User: The target is the CRISPR system Cms protein Csm2 from Chromatiaceae: MDLSRVRFGANLEAQLFNEVAQRCAKTISESNQRCNKPSQLRRFYDELLMWVAKVEQAPERFAEYRPFILMLNAKAAYAKGRDLVDANFVALLNHCLRQAEDAKTLGQVKLFLEAFLGFYKAERPREN

The starting design is a nanobody: DVQLVESGGGLVQPGGSLRLSCAASGFTLSSAEMSWFRQAPGKEREFIGAIIAGTDVTYYADSEKGRFTISRDNSKNTLYLQMNSLRPEDTAVYYCAAVRIDYRHTPTVSMYWGQGTLVTVSS

The two are predicted to dock like this:
């Protein structure tokens, strides 16, 4: 899976939250029909949202929160071992989360995953 | 009311071993992300590792390379940190922390800290 256009920081590609997110959603929707149900992928986003809220309230405490944000990668790996998600989703999540180095980049990751899930639901529209 | 109480700290010689305990009350320990941190004198608090809620999967800081092992005993509602091959630079106050995620109604995250236990590694 090509993640080279999924980049966060000071200079965002104009298509990051559109074409880039859409291509990721299409690739993952097609990679394994037996896993990656929209509800499974959304659980990771929902947990990330809780950390985004905490970071927004206290950005100076980001270093304290970051280990638990990164632990979502371990949770995704565990879910992969149970055939709930596949290696492409785990790779996308890890690539995004390791770039979340402060409140700003965490917020960009959140917006990207939100766009990704919107496109993902369109790819698998009758699944929960 | 959630409470975390660390114990088992003390003076130990270099090369020695020590097991720290964190007794939890007010919640079921296996339902939370349980973790260990430490803070050496004059340094910032450092993450050591965690055990993932509802699983036996452990997750350690990249800097941690196998001298420390996290476990829990659900029947005693207690988290453990086994420390081996201790060095003077491991001297710190060790804290346990719990992250509880409530998925009912509006999902919320609550974070709790123990008061810490001192480990001194010295000849």
């Amino acid at each position: 899976m090509d993640l080279s256009r999924v980049r966060f920081g000071a200079n965002l590609e104009a298509q990051l939250f559109n074409e880039v997110a859409q291509r990721c959603a299409k690739t993952i929707s097609e990679s394994n029909q037996r896993c990656n149900k929209p509800s499974q992928l959304r659980r990771f986003y929902d947990e990330l949202l809780m950390w985004v809220a905490k970071v927004e309230q206290a950005p100076e405490r980001f270093a304290e929160y970051r280990p638990f944000i990164l632990m979502l990668n371990a949770k995704a790996a565990y879910a992969k071992g149970r055939d709930l998600v596949d290696a492409n989703f785990v790779a996308l999540l890890n690539h995004c989360l390791r770039q979340a180095e402060d409140a700003k980049t965490l917020g960009q990751v959140k917006l990207f995953l939100e766009a990704f899930l919107g496109f993902y639901k369109a790819e698998r529209p009758r699944e929960n | 009311d959630v409470q975390l109480v660390e114990s088992g700290g003390g003076l130990v010689q270099p090369g020695g071993s020590l097991r720290l305990s964190c007794a939890a009350s007010g919640f079921t320990l296996s339902s939370a992300e349980m973790s260990w941190f430490r803070q050496a004198p004059g340094k910032e608090r450092e993450f050591i590792g965690a055990i993932i809620a509802g699983t036996d999967v452990t997750y350690y800081a990249d800097s941690e390379k196998g001298r420390f092992t996290i476990s829990r005993d659900n029947s005693k509602n207690t988290l453990y940190l086994q420390m081996n091959s201790l060095r003077p630079e491991d001297t710190a106050v060790y804290y346990c922390a719990a992250v509880r995620i409530d998925y009912r109604h509006t999902p919320t995250v609550s974070m709790y800290w123990g008061q810490g236990t001192l480990v001194t590694v010295s000849s």

How does it sit on the target?

Advisor: It lies against target helices, with CDR3 covering M50 and W51, CDR2 meeting A74 and Y78, and CDR1 and the framework touching the patch around F68. Numbering is sequential along each chain, not by an antibody scheme. All structures and outcomes here are computed predictions, untested by experiment.

User: Binder I101, in CDR3, rests against target E47 and M50. Is the I101F variant worse at binding than the starting design?

Advisor: No, it is predicted to be better, and becomes the running best. F101 keeps both contacts and reaches target W51, while binder E33 no longer lies near the like-charged target E47. Phenylalanine's shape may suit this spot better than isoleucine's.

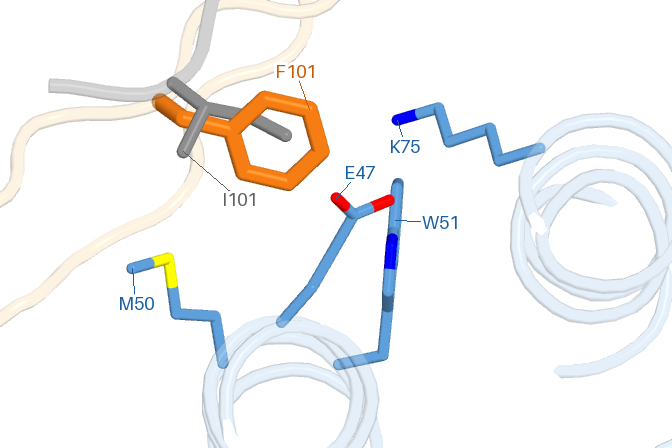
I101F, with the old side chain gray, the new one orange, and target E47, M50, W51 and K75 blue. Each close-up shows one of several predicted models, with close polar atoms joined by dashes; the description keeps to bonds found in a majority of the models.

User: Binder S35, in CDR1, touches target F68. V109, in CDR3, meets target M50, W51 and K54, with a backbone hydrogen bond to K54. Assess whether S35I/V109Y damages binding.

Advisor: It does; predicted binding suffers badly, and no reliable pose emerges. Either larger side chain could crowd the interface.

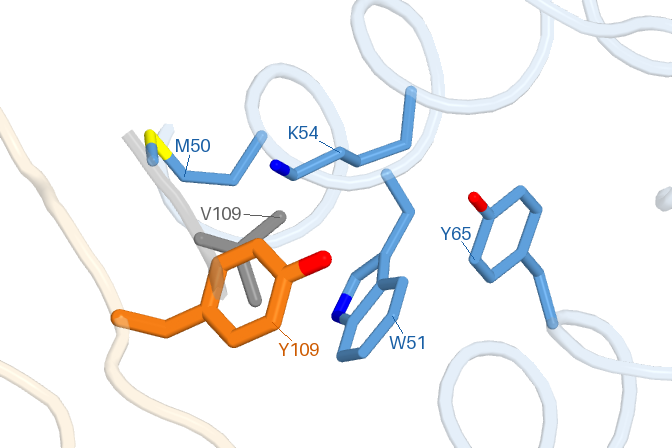
V109Y beside target M50, W51, K54 and Y65.

User: Binder E33, in CDR1, touches target M71 and forms a salt bridge with K75. Which binds more tightly, the E33K variant or the running best?

Advisor: The running best, by a wide predicted margin. The variant cannot be placed with confidence, probably because lysine turns attraction to target K75 into repulsion.

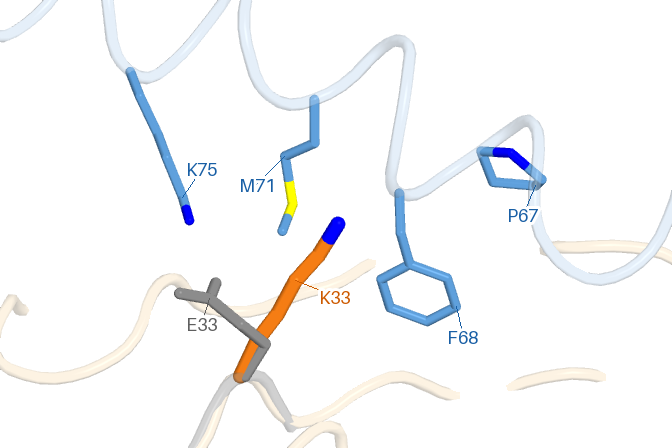
E33K overlaid on the earlier pose, with target P67, F68, M71 and K75.

User: Binder F101 contacts target E47, M50 and W51. Does F101L compromise recognition?

Advisor: No, predicted recognition is about the same, and F101 stays. L101 loses target W51, binder E33 again approaches target E47, and binder Y103 hydrogen-bonds to E47. These changes may offset one another, but the aromatic ring appears dispensable.

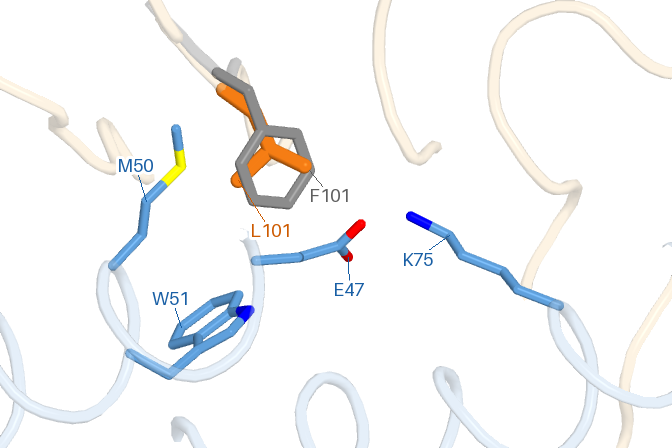
F101L beside target E47, M50, W51 and K75.

User: Binder I52, in CDR2, lies against target A74 and K75. Does I52Q make this a better binder?

Advisor: No, a far worse one in the prediction, with no dependable pose. A polar amide is probably a poor partner for alanine's methyl group and lysine's hydrocarbon stem.

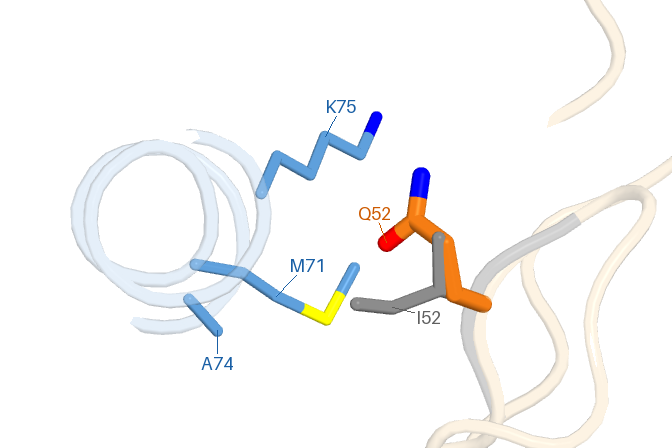
I52Q overlaid on the earlier pose, with target M71, A74 and K75.

User: Binder S35 touches target F68, and T108, in CDR3, grazes target M50. Is the S35W/T108V variant worse at binding than the running best?

Advisor: Yes, it is predicted to be much worse, and its placement is uncertain. Tryptophan may not fit where serine sits, though T108V could contribute.

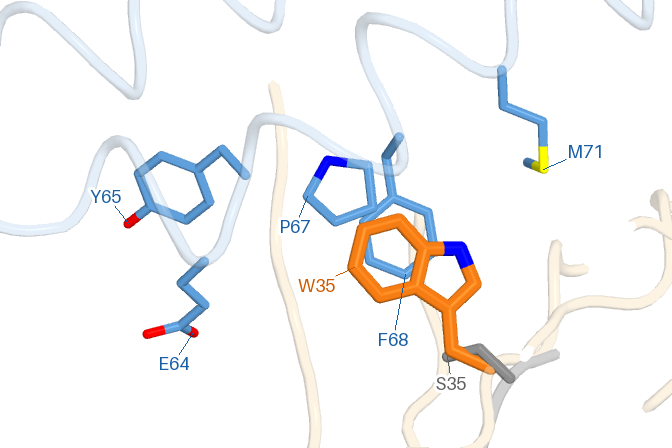
S35W overlaid on the earlier pose, with target Y65, P67, F68 and M71.

User: Binder S30, in CDR1, has no consistent target contact, while Y103, in CDR3, touches target M50. Assess whether S30N/Y103W damages binding.

Advisor: It doesn't; predicted binding improves, and both substitutions join I101F in the running best. N30 makes no regular contact either, whereas W103 spreads over target D46, E47 and M50. The broader ring is a plausible cause, but neither substitution is tested alone.

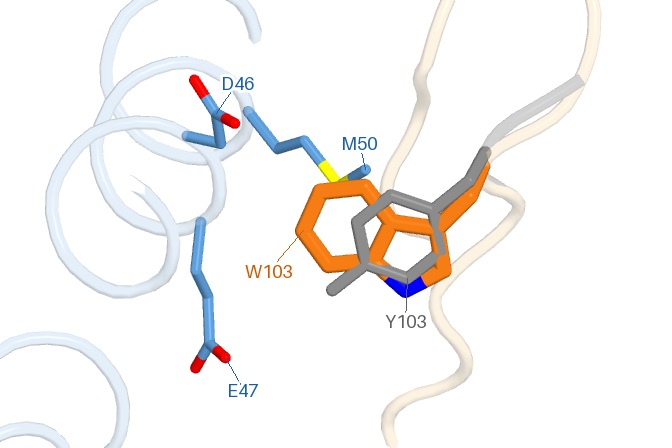
Y103W beside target D46, E47 and M50.

User: Binder I52 now meets target M71, A74 and K75, and F101 meets target E47, M50 and W51. Which binds more tightly, I52R/F101G or the running best?

Advisor: The running best is predicted to, by far. The variant has no trustworthy pose. Arginine may repel target K75, while glycine removes a packing side chain and may loosen CDR3.

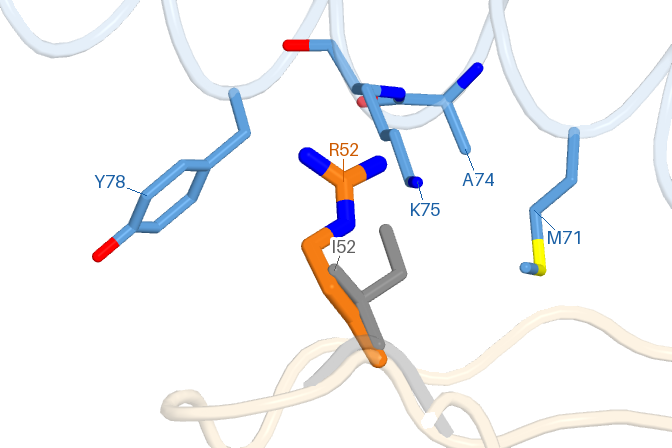
I52R overlaid on the earlier pose, with target M71, A74, K75 and Y78.

User: Binder T55, in CDR2, touches target Y78, and W103 covers target D46, E47 and M50. Does T55S/W103F compromise recognition?

Advisor: Yes, predicted recognition is severely compromised. S55 has no lasting hold on the target, and F103 keeps only M50. Both side chains shrink, so lost packing at either site may be responsible.

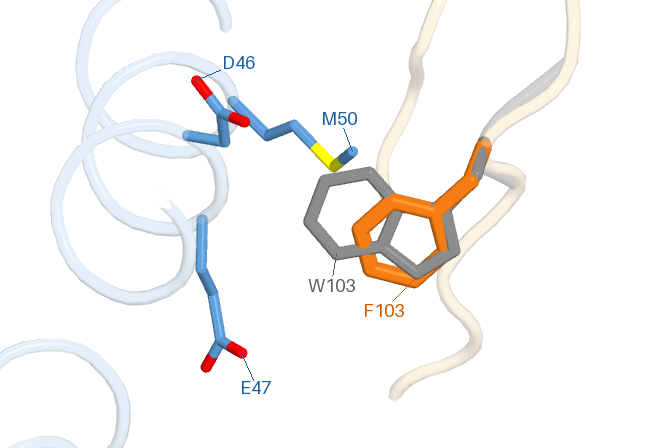
W103F beside target D46, E47 and M50.

User: In the binder's CDR3, P107 rests on target M50 and S110 brushes target K54. Does P107W/S110Y make this a better binder?

Advisor: No, it is predicted to be far worse, and no clear binding arrangement emerges. Two bulky rings may be hard to accommodate, and losing proline could reshape the loop.

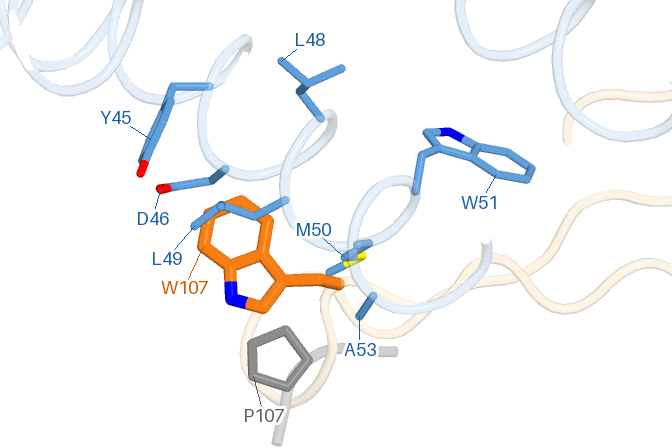
P107W overlaid on the earlier pose, with target residues including D46, L49, M50 and A53.

User: Binder E33 touches target F68 and M71 and pairs with K75. M111, in CDR3, meets target E64, Y65 and F68. Is E33D/M111I worse at binding than the running best?

Advisor: No, it is predicted to be better, and both substitutions are carried forward. D33 keeps target M71 and the K75 salt bridge, despite lying near the like-charged E47. I111 trades target E64 for W51 and K54.

Elsewhere, binder F37 gains target P67 and binder W113 gains F68, while binder S35 and I52 ease off F68 and M71, respectively. Branched isoleucine may nestle better among the aromatics, or shorter aspartate may let the binder settle differently.

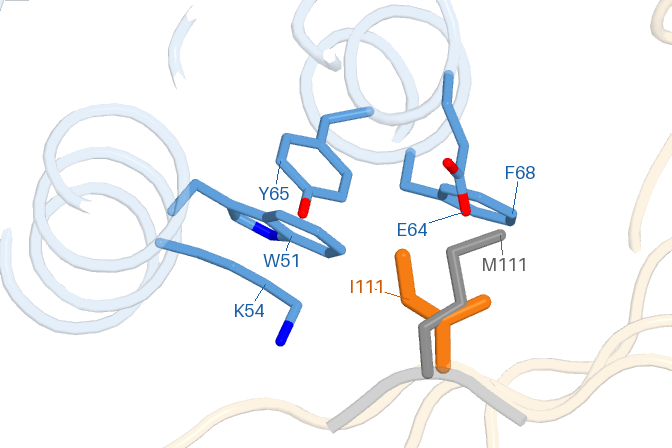
M111I beside target W51, K54, E64, Y65 and F68.

User: Binder S35 now only skims target F68 and M71, while V99, in CDR3, sits against target W51 and F68. Assess whether S35K/V99L damages binding.

Advisor: It does; modelled binding falls sharply, leaving the pose unresolved. Lysine may bury a charge in a hydrophobic patch, and leucine may overfill valine's space.

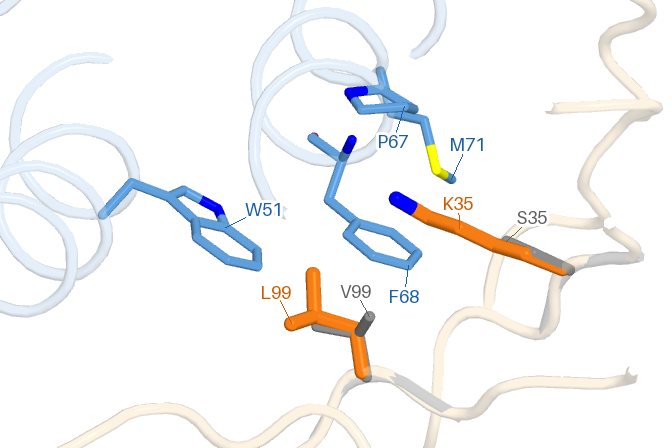
S35K/V99L overlaid on the earlier pose, with target W51, P67, F68 and M71.

User: Binder A50, in CDR2, touches target M71. Which binds more tightly, the A50I variant or the running best?

Advisor: The running best, with a large predicted advantage. I50 still touches M71, but binder Y59 loses that residue and binder I111 loses target K54. The extra bulk probably disturbs the surrounding fit.

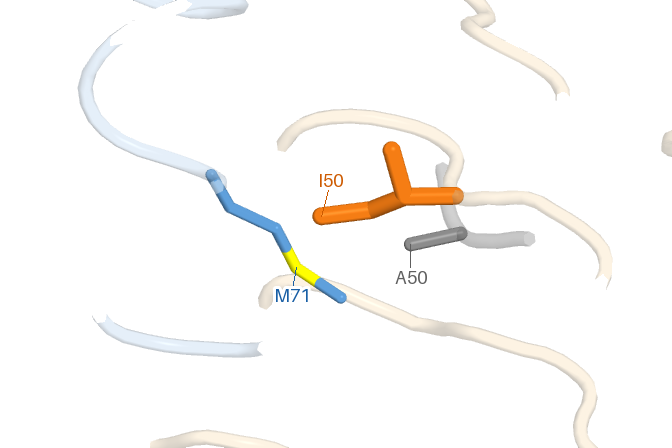
A50I beside target M71.

User: Binder D33 touches target M71 and pairs with K75, near E47. Binder I111 meets target W51, K54, Y65 and F68. Does D33F/I111L compromise recognition?

Advisor: Yes, predicted recognition is much poorer. F33 touches M71 and K75 without a salt bridge, and L111 exchanges W51 and K54 for E64. In the binder's CDR2, I52 shifts from target K75 to Y78, A50 loses M71, and T55 loses Y78. The missing charge pair, the altered branching, or both could explain the drop.

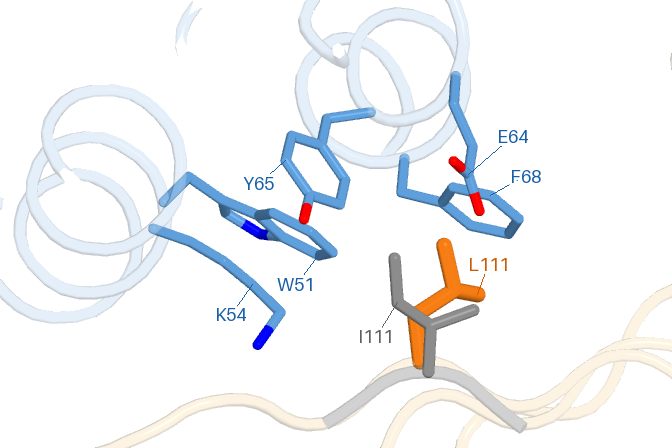
I111L beside target W51, K54, E64, Y65 and F68.

User: Binder S35 lightly contacts target F68 and M71, and P107 rests on target M50. Does S35M/P107V make this a better binder?

Advisor: No, a much worse one by prediction. M35 presses against F68 and M71 and V107 keeps M50, but binder W113 loses its hydrogen bond to target E64. These contacts do not readily explain so large a loss.

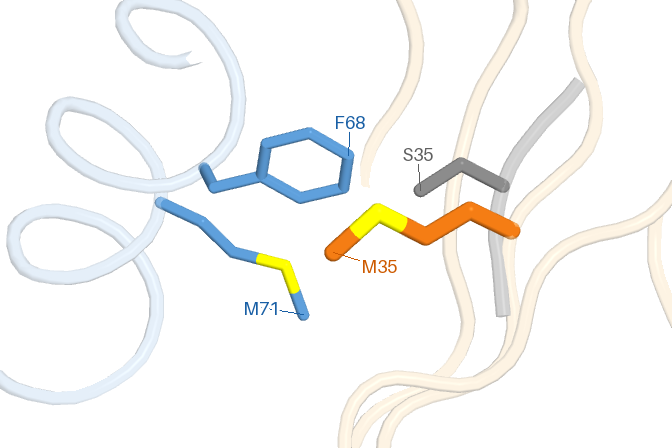
S35M beside target F68 and M71.

User: Which design ranks best overall?

Advisor: The one carrying S30N/E33D/I101F/Y103W/M111I, which is predicted to bind far better than the start and has a confidently modelled interface.

Its sequence is: DVQLVESGGGLVQPGGSLRLSCAASGFTLNSADMSWFRQAPGKEREFIGAIIAGTDVTYYADSEKGRFTISRDNSKNTLYLQMNSLRPEDTAVYYCAAVRFDWRHTPTVSIYWGQGTLVTVSS

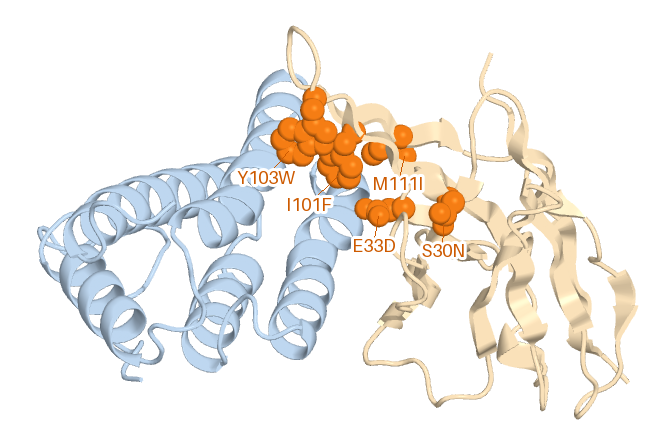
The whole final complex, with the target pale blue, the binder pale orange, and side chains that differ from the start as orange spheres.

User: What does this target want from a binder?

Advisor: The predictions favor closely fitted hydrophobic cover over target M50, W51 and F68. In the binder's CDR3, that means phenylalanine or leucine at 101, alongside V99, P107 and V109. Tryptophan at 103 and isoleucine at 111 also look favorable, though each is seen only in paired substitutions. Framework residues F37, F47 and W113 extend the cover across target P67 and F68, with W113 hydrogen-bonding to E64.

They also favor an acidic residue at binder position 33 facing target K75, a small one at 50 against M71, and a hydrophobic one at 52 against A74. Binder T55 and V57 rest on target Y78, and Y59 on M71 and A74.

They disfavor a positive charge at binder position 33, bulk at 50 and polar side chains at 52. Every variant that enlarges S35 or replaces P107 also fares badly, so both look best left alone, although a second substitution may share the blame in each case.